The target was the uncharacterized lipoprotein syc1174_c from Synechococcus sp., or possibly one domain of it: CAVGGYAGDALPLARAIASVSDRLITHPNVMNGASLYWPLPNVAYVEGYALDRFAAGDWQLQPVHCNRIGLLLDAAIEPELRIRHQQVAEAAQATLGLSVTAAVITDAPLGVTLRQADSGSTWGTIDRPDSLLRAADQLLKAGCEAIAVIARFPDDPGAIALQDYRQGQGVDPLAGAEAVISHLIVREFQVPCAHAPALQPLPLDASISPRSAAEELGHTFLPCVLAGLSRAPRYRSATESIAESIRPESVDVVIAPETAIGGPGILHWAARGIPILAVAENRSTLDLRPVDLGVPVQHLQTHLEAVGWLAAYKAGLDPAALSPGDRRLSYLNHSVQQATSG

The starting design was a 90-residue minibinder: FPEELKKLAEEIAKKLAEELAKELGVKVEVEVNIDGNRVDILINVTVDGQRFLQFISVEADDPEKLAEEIKEGIEELLKELKEELEKKLE

Modelled complex:
């Protein structure tokens, strides 16, 4: 069992890691819009707050056959756009075999506003978080086991940054707000949740990055959210006795970008003595470096090295045996340290 | 280091939020979450029993640069919150 936390569309990487893992637990952003094209039966879609609770040992994950998904629609969504999202959900049921069992419109517009600073930071508000939570509660009382939130986002949330993202540059300017919305629901109700923003259709762009285009081919952002939620494991208290649950003790390897090392989840994995593969490959112009004393990690240059490491580990090898150089014995009686490597 | 970064962000956000809460007489709660390189700072404001949320999402490149971005972002959001609350109290 492996845990990965990547941003952006990383389906080819997720497929490669899944092929050499018994099970892969991953963040929603790894399974983005391309997940419609290639189902991964041994991959679990876990929301970020829940992933932190799992890493901390507070929650365990209960695999499911199929979640009953509830749609939570922001009252601010225009009638025409709401119909579009309803049609997408119904199409996903018909063509993917998903269960979307209830829908609710919030009792007030959620009032999502977004700005992007010159630095790339996203600022925003949600005027009615209680309306969001009341709507989620209605869906759960109706028997839904996972929630897809469709909030009305501004159509131009920092237009330059969104345009850069569509050209394959920078990060998704909406990701922060999406994470906040799912966080509120997962924290409050302890259920799988993901967010698909409601935006007017984006104009055609002959130069769009193929990874960004993959998200837009679903007519909205909703189909991939539904696919991920359909088999998202349920979040249960670690103190419950549940047969065949996934516990943090069963995690063998953690894979994360080198720039993400040191987050609270990673610290929990490090404290358990689990190998942490810190991959440098997606480094941009950032100069952030891991603190040597905080996190003992295995540094790797490329994701291909991480796949090879995991393949060797799964084969029963110590992956260090594939590295050049000799490994020397360490004697536990302190007075003996005579060998020098040649 | 990210734990130090989270602690720094929490201290900045709480100090500024407490100043605003004292000035306007509202209840303000702050939460900081780190997800990889991203720091999410949530400011939950309660007015007459009704909550609303403000947030800032900042990439964590450099602790000193991050501290400045967090401070600037929180000051701007609290300025906007102050203006919004003053309109509601008229």
């Amino acid at each position: 069992c492996a845990v990965g936390g990547y941003a952006g569309d990383a389906l080819p990487l997720a497929r490669a890691i899944a092929s050499v893992s018994d099970r892969l637990i991953t963040h929603p952003n790894v399974m983005n819009g391309a997940s419609l094209y290639w189902p991964l039966p041994n991959v679990a879609y876990v929301e970020g707050y829940a992933l932190d609770r799992f890493a901390a040992g507070d929650w365990q994950l209960q695999p499911v056959h199929c979640n009953r998904i509830g749609l939570l629609l922001d009252a601010a969504i225009e009638p025409e756009l709401r119909i579009r999202h309803q049609q997408v959900a119904e199409a996903a049921q018909a063509t993917l075999g998903l269960s979307v069992t209830a829908a609710v419109i919030t009792d007030a517009p959620l009032g999502v506003t977004l700005r992007q600073a010159d630095s790339g930071s996203t600022w925003g508000t949600i005027d009615r978080p209680d309306s969001l939570l009341r709507a989620a509660d209605q869906l759960l009382k109706a028997g839904c086991e996972a929630i897809a939130v469709i909030a009305r986002f501004p159509d131009d949330p920092g237009a330059i940054a969104l345009q850069d993202y569509r050209q394959g540059q920078g990060v998704d300017p909406l990701a922060g707000a999406e994470a906040v919305i799912s966080h509120l629901i997962v924290r409050e109700f302890q259920v799988p949740c993901a967010h698909a923003p409601a935006l007017q259709p984006l104009p055609l762009d002959a130069s769009i990055s193929p990874r960004s285009a993959a998200e837009e081919l679903g007519h909205t952002f909703l189909p991939c959210v539904l696919a991920g939620l359909s088999r998202a494991p349920r979040y249960r208290s670690a103190t419950e006795s549940i047969a065949e649950s996934i516990r943090p003790e069963s995690v063998d390897v953690v894979i994360a970008p080198e720039t993400a090392i040191g987050g609270p989840g990673i610290l929990h994995w490090a404290a358990r003595g689990i190998p942490i593969l810190a991959v440098a490959e997606n480094r941009s112009t950032l100069d952030l470096r891991p603190v040597d004393l905080g996190v003992p990690v295995q540094h790797l240059q490329t994701h291909l090295e991480a796949v090879g490491w995991l393949a060797a580990y799964k084969a029963g090898l110590d992956p260090a045996a594939l590295s050049p150089g000799d490994r020397r014995l360490s004697y536990l009686n302190h007075s003996v340290q005579q060998a020098t490597s040649g | 280091f990210p734990e130090e970064l989270k602690k720094l962000a929490e201290e900045i956000a709480k100090k500024l939020a407490e100043e605003l809460a004292k000035e306007l007489g509202v209840k303000v709660e702050v939460e900081v979450n780190i997800d990889g390189n991203r720091v999410d700072i949530l400011i939950n404001v309660t007015v007459d029993g009704q909550r609303f949320l403000q947030f800032i999402s900042v990439e964590a490149d450099d602790p000193e640069k991050l501290a400045e971005e967090i401070k600037e972002g929180i000051e701007e959001l609290l300025k906007e919150l102050k203006e919004e609350l003053e309109k509601k109290l008229e």

The binder's third strand paired with a target strand through backbone hydrogen bonds to Thr122, Gly124 and Ile126. On one side of this shared sheet lay a target helix bearing Ala177, Val180, His183, Leu184 and Arg187. On the other, target Trp123 and Arg115 faced the binder's second helix, while the binder's N-terminus lay near target Gly262. All structures and binding effects described here are computed predictions, not experimental findings.

## Trial 1: Leu77 to Ala

Predicted binding after Leu77 to Ala was on par with that of the starting design, which remained the current lead. In the second helix, the leucine had only grazed target Arg115 and Gly124, and alanine just reached Trp123, so there was probably little packing to lose.

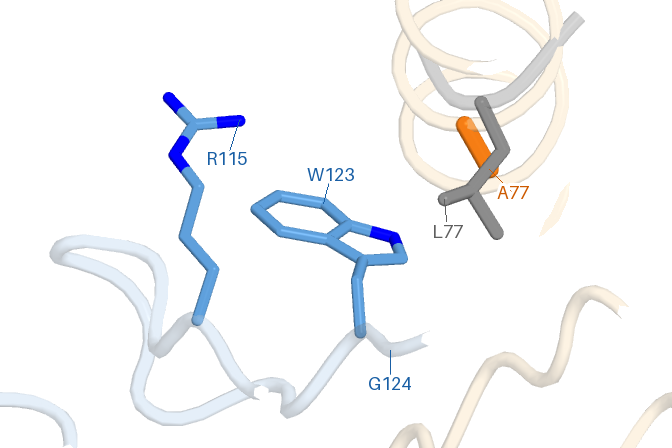
Leu77 to Ala, with the old side chain gray, the new one orange, and target Arg115, Trp123 and Gly124 blue. The close-ups each come from a single predicted structure, whose polar contacts are dashed; the text goes by what most predictions agree on, which may be fewer bonds.

## Trial 2: Asn33 to Phe, Asn44 to Tyr

Asn33 to Phe with Asn44 to Tyr made the binder far superior in predicted binding, and both were carried forward. The asparagines, on the first and second strands, had made little or no target contact. Phe33 now packed against target Tyr49 and His183, while Tyr44 lay on Leu184 and hydrogen-bonded to Arg187. The rings likely covered surface beyond the reach of asparagine, though neither was tested alone.

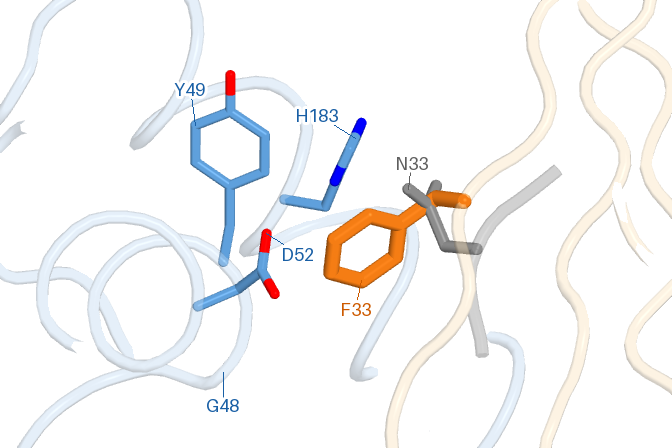
Asn33 to Phe beside target Tyr49, Asp52 and His183.

## Trial 3: Gly73 to Leu

Against the current lead, the computed effect of Gly73 to Leu was flat. The glycine, in the second helix, had skimmed target Trp123, and leucine only brushed Ala117 and Ser121. The pose shifted, trading contacts elsewhere without evident benefit.

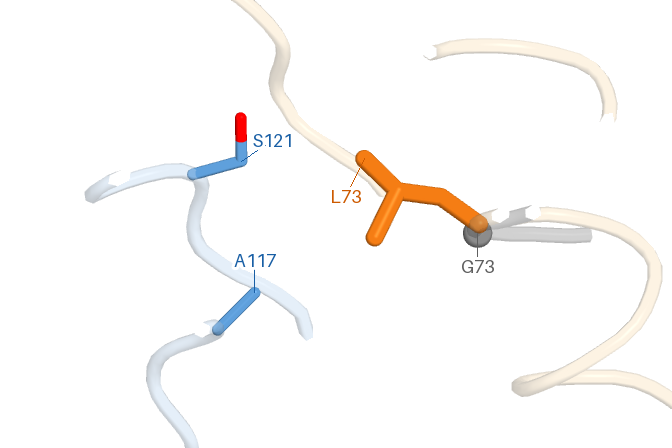
Gly73 to Leu near target Ala117 and Ser121, with the old binder laid onto the new pose.

## Trial 4: Leu77 to Gln

Leu77 to Gln gave essentially no change in predicted binding. Glutamine turned a marginal contact with target Gly124 into a hydrogen bond to its backbone. The cost of desolvating an amide, or the contacts lost elsewhere, may have cancelled that gain.

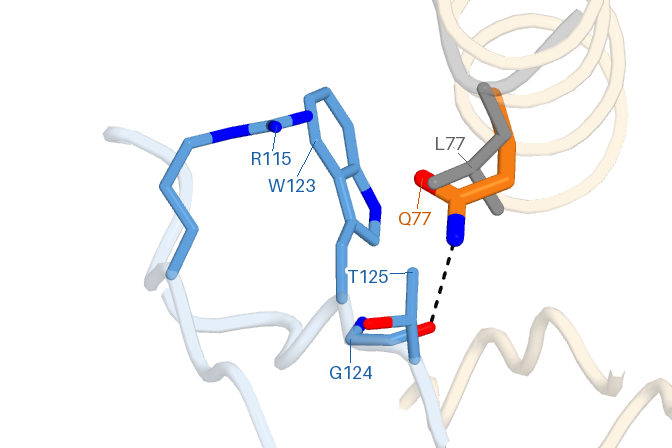
Leu77 to Gln beside target Arg115, Trp123, Gly124 and Thr125.

## Trial 5: Gly73 to Arg

Modelled binding after Gly73 to Arg matched that of the current lead. Arginine packed against target Trp123, which glycine had hardly reached, but binder Phe33 and Leu53 lost touch with target Tyr49 and Leu184, respectively. Simply reaching the indole was apparently not enough.

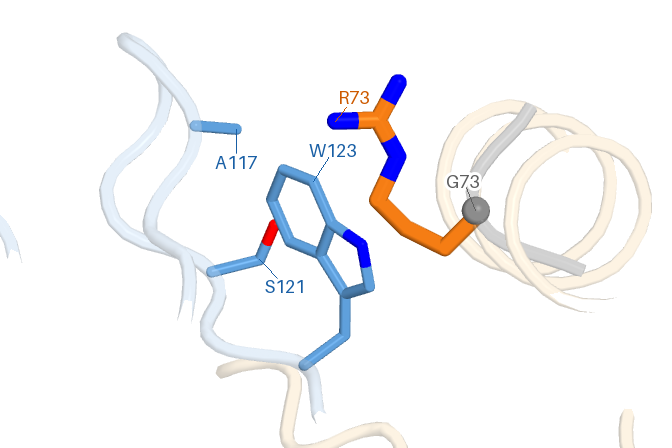
Gly73 to Arg near target Ala117, Ser121 and Trp123.

## Trial 6: Phe33 to Asn, Phe55 to Leu

Phe33 to Asn with Phe55 to Leu was predicted to make the binder far inferior to the current lead. Phe33 had covered target Tyr49 and His183, and Phe55, on the third strand, had sat between the target strand and Ala177 and Val180. The variant could not be placed reliably, so its contacts were unknown. Removing both rings plausibly cost too much packing.

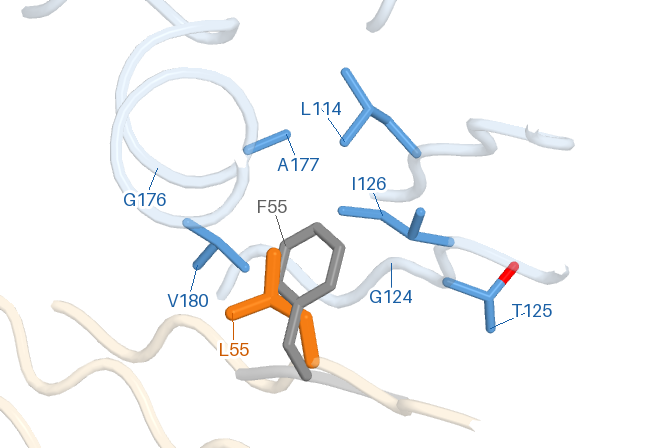
Phe55 to Leu among target Leu114, Ile126, Ala177 and Val180.

## Trial 7: Gly73 to Phe

The computed effect of Gly73 to Phe was positive for binding, and this variant became the current lead. Phenylalanine rested against target Trp123, where glycine had offered almost nothing. Since leucine had missed that residue and arginine had reached it without benefit, the pairing of two aromatic rings may have been what mattered.

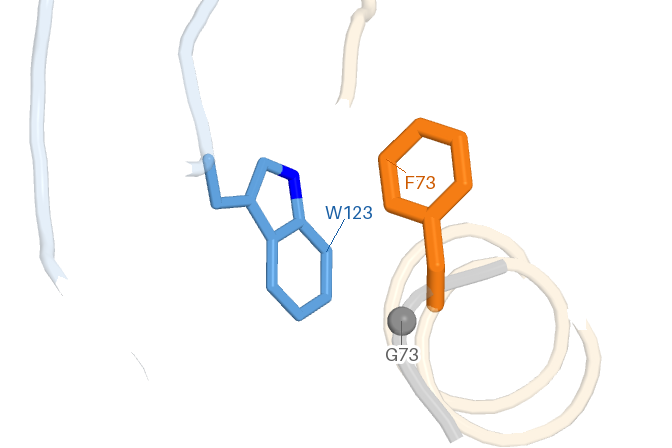
Gly73 to Phe beside target Trp123.

## Trial 8: Ile34 to Val, Asp40 to Phe

Ile34 to Val with Asp40 to Phe gave a better predicted binder, and both were kept. On the first strand, valine preserved isoleucine's contact with target Pro264. On the second, Asp40 had lain against target Val180, whereas Phe40 covered Gly176 and Ala179 as well. Exchanging a carboxylate for a ring on this nonpolar patch made chemical sense, but the trial did not separate the two replacements.

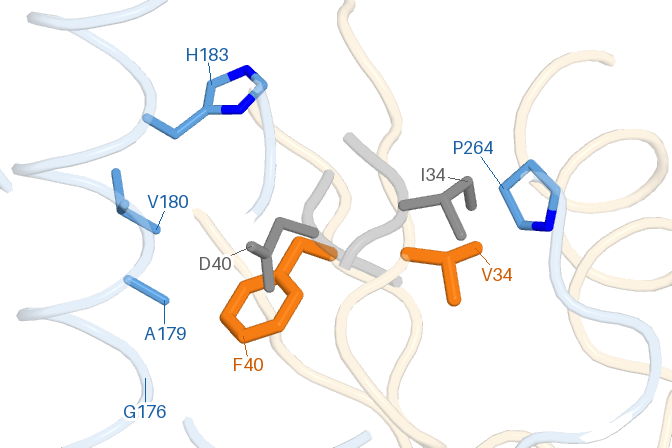
Asp40 to Phe and Ile34 to Val, with target Gly176, Ala179, Val180 and Pro264.

## Trial 9: Phe1 to Asp

Predicted binding after Phe1 to Asp was level with that of the current lead. The N-terminal phenylalanine had leaned on target Leu293, and aspartate found no stable partner, suggesting that the original contact was worth little.

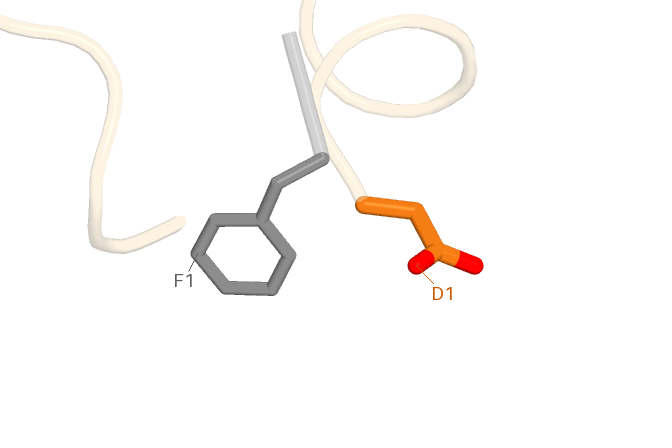
Phe1 to Asp, with the old binder laid onto the new pose and no target residue close enough to draw.

## Trial 10: Phe1 to Thr

Phe1 to Thr left the binder on par with the current lead in expected binding. Threonine settled against target Gly262 in place of Leu293, seemingly an even exchange at the rim of the interface.

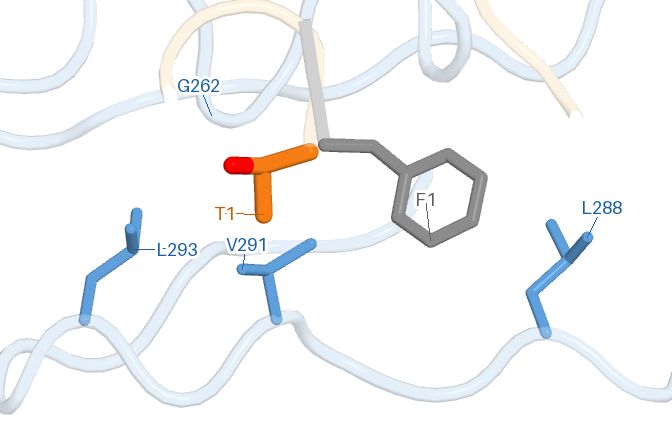
Phe1 to Thr near target Gly262, Leu288, Val291 and Leu293.

## Trial 11: Phe1 to Ser

Computed against the current lead, Phe1 to Ser came out positive for binding and was carried forward. Serine gave up target Leu293 and only grazed Gly262, with nothing gained elsewhere. The contacts did not explain why it helped when aspartate and threonine had not.

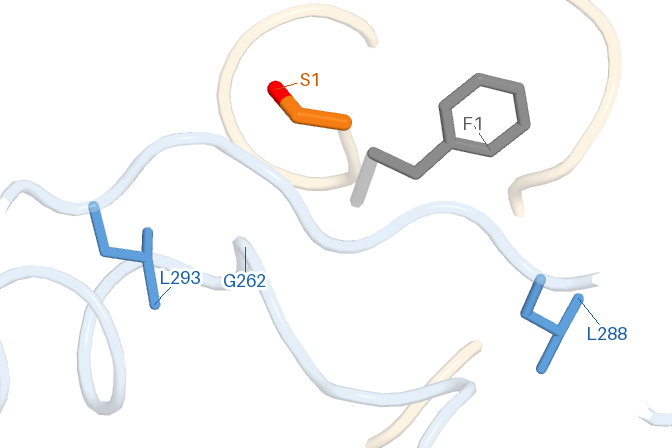
Phe1 to Ser near target Gly262, Leu288 and Leu293.

## Trial 12: Ser57 to Tyr, Glu69 to Asn

Ser57 to Tyr with Glu69 to Asn yielded a worse predicted binder. On the third strand, tyrosine kept the backbone pairing with target Thr122, packed against Thr122 and Gly176, and added hydrogen bonds to Thr122 and the Pro173 backbone. In the second helix, Glu69 had hydrogen-bonded to target Ser119 and Ser121, while asparagine kept the first bond and merely packed against Ser121. That loss, or the strain of fitting a bulky ring, may have outweighed the new contacts.

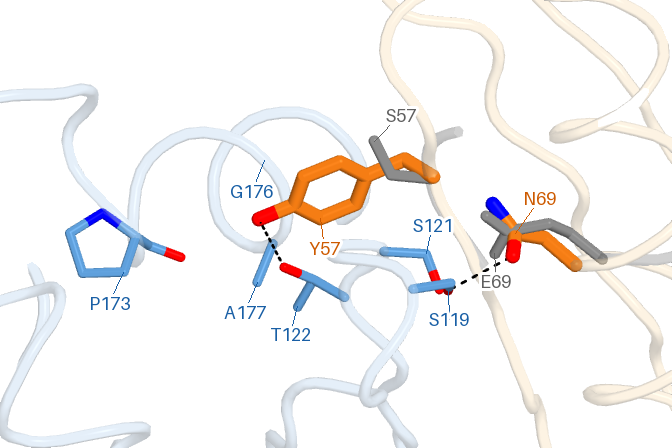
Ser57 to Tyr and Glu69 to Asn, with target Ser119, Ser121, Thr122, Pro173 and Gly176.

## Trial 13: Leu53 to Trp, Ser57 to Leu

Modelled binding after Leu53 to Trp and Ser57 to Leu was far worse than that of the current lead. Both original residues had paired with the target strand, and Leu53 had nestled among target Ile126, Pro129 and Leu184. No trustworthy pose emerged. Larger side chains may have held the strands apart, though either replacement could have been responsible.

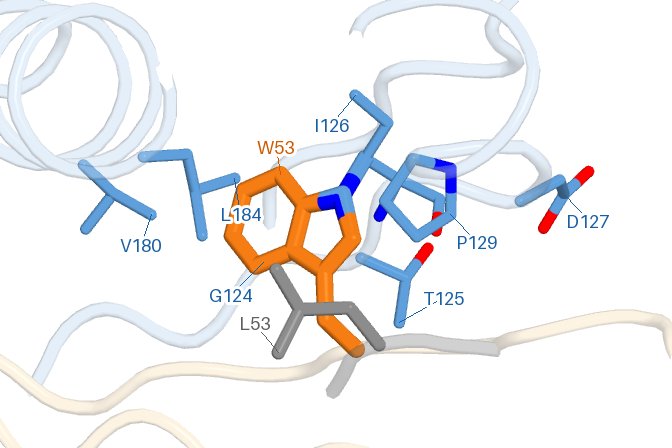
Leu53 to Trp among target Ile126, Pro129, Val180 and Leu184.

## Trial 14: Phe52 to Lys, Glu72 to Ile

Phe52 to Lys with Glu72 to Ile left the binder comparable to the current lead in predicted binding, and the pair was not adopted. On the third strand, Phe52 had lain against target Asp127, and lysine formed a salt bridge there while also contacting Thr125. In the second helix, isoleucine lost most of Glu72's packing against target Trp123, so a gain and a loss may have balanced.

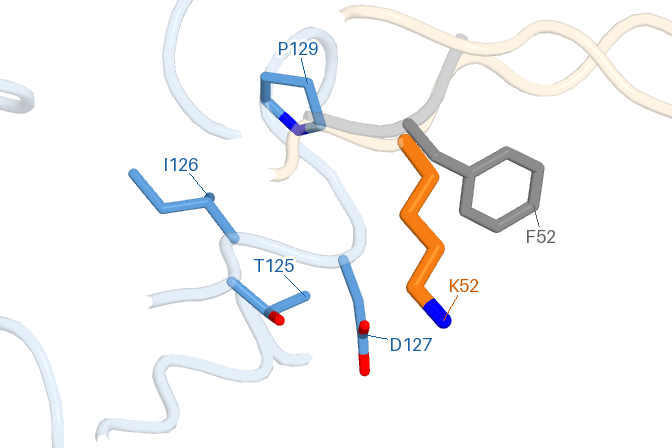
Phe52 to Lys beside target Thr125 and Asp127.

## Trial 15: Phe52 to Lys, Ser57 to Val

The computed effect of Phe52 to Lys with Ser57 to Val was positive for binding, and both entered the current lead. Lysine again replaced the ring's contact on target Asp127 with a salt bridge, and valine kept serine's backbone pairing with Thr122. Valine favors strand conformations and may have steadied that pairing, or retaining binder Glu72 may have let a benefit from lysine show.

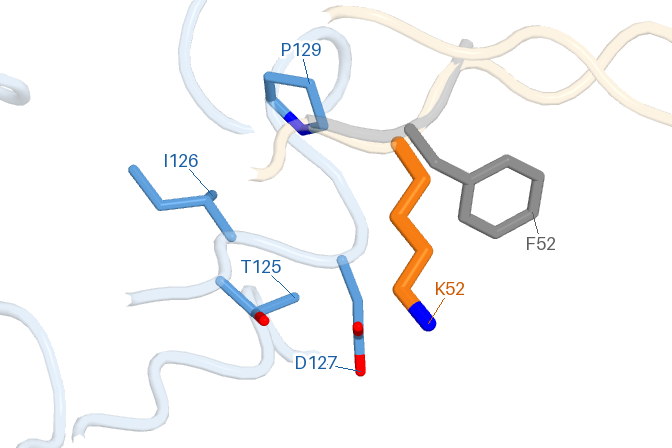
Phe52 to Lys with target Thr125, Ile126, Asp127 and Pro129.

## Trial 16: Phe55 to Ser

Phe55 to Ser produced a worse predicted binder. Serine kept the backbone pairing with target Gly124 and added another hydrogen bond to it, but the ring's packing against Gly124, Thr125, Ala177 and Val180 disappeared. As a single replacement, it suggested that filling this nonpolar space mattered more than an extra polar bond.

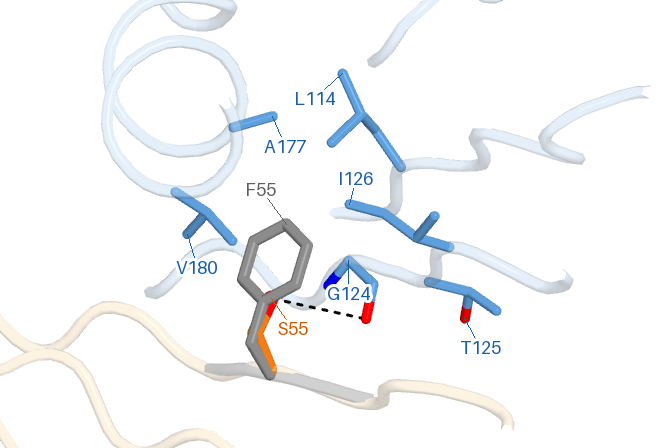
Phe55 to Ser among target Gly124, Thr125, Ala177 and Val180.

## Trial 17: Leu53 to Met, Phe73 to Met

Predicted binding after Leu53 to Met and Phe73 to Met was worse than that of the current lead. Met53 held on to target Ile126 but traded Pro129 and Leu184 for Val180. Met73 lost the contact with target Trp123 and scarcely reached Gly124. Flexible chains probably reproduced the original shapes poorly, although the loss could not be assigned to either one.

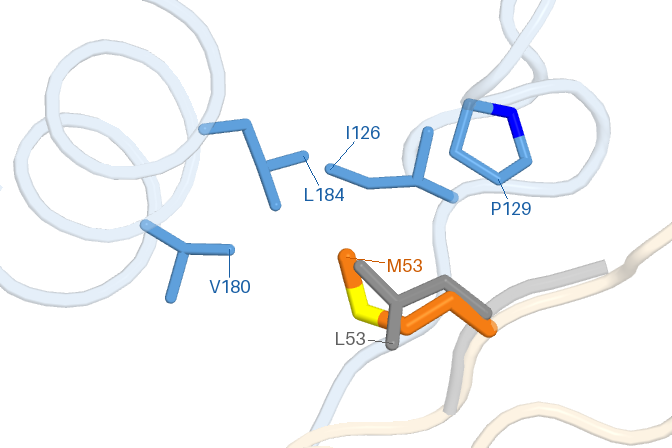
Leu53 to Met among target Ile126, Pro129, Val180 and Leu184.

## The final design

The best design overall came from trial 15: SPEELKKLAEEIAKKLAEELAKELGVKVEVEVFVDGNRVFILIYVTVDGQRKLQFIVVEADDPEKLAEEIKEFIEELLKELKEELEKKLE

It differed from the start at Ser1, Phe33, Val34, Phe40, Tyr44, Lys52, Val57 and Phe73. Its predicted binding was far better than the start's, and its interface was modelled with confidence.

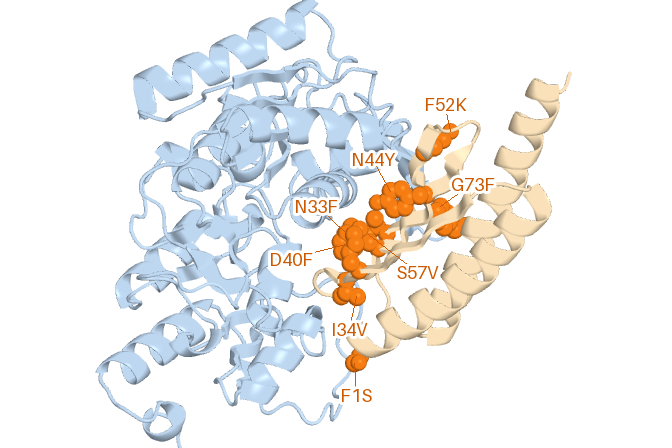
The final complex, with the target pale blue, the binder pale orange, and side chains that differ from the start as orange spheres.

## What this target wants

The predictions favored a binder that paired positions 53, 55 and 57 with target Ile126, Gly124 and Thr122 and packed both faces of the resulting sheet. Toward the target helix, that meant leucine at 53, phenylalanine at 55 and a compact residue such as valine at 57. Aromatic residues at 33, 40 and 44 all arrived in paired replacements that improved predicted binding. Phe33 and Phe40 covered the helix from target Gly176 to His183, although Tyr44 no longer made steady contact in the final model.

On the other face, the predictions favored phenylalanine at binder position 73 against target Trp123. Complementary charges lined the rim, with binder Glu31, Arg51, Lys52 and Glu80 meeting target Arg187, Asp130, Asp127 and Arg115, respectively. Serine was preferred at position 1 for no clear structural reason, and position 77 tolerated both alanine and glutamine.

The clearest thing to avoid was removing the ring at 55. With less certainty, because the replacements came in pairs, the predictions also disfavored tryptophan or methionine at 53, tyrosine or leucine at 57, asparagine at 33 or 69, and methionine at 73. Extra hydrogen bonds alone did not reliably improve predicted binding, and well-fitted nonpolar side chains around the paired strands seemed to count for more.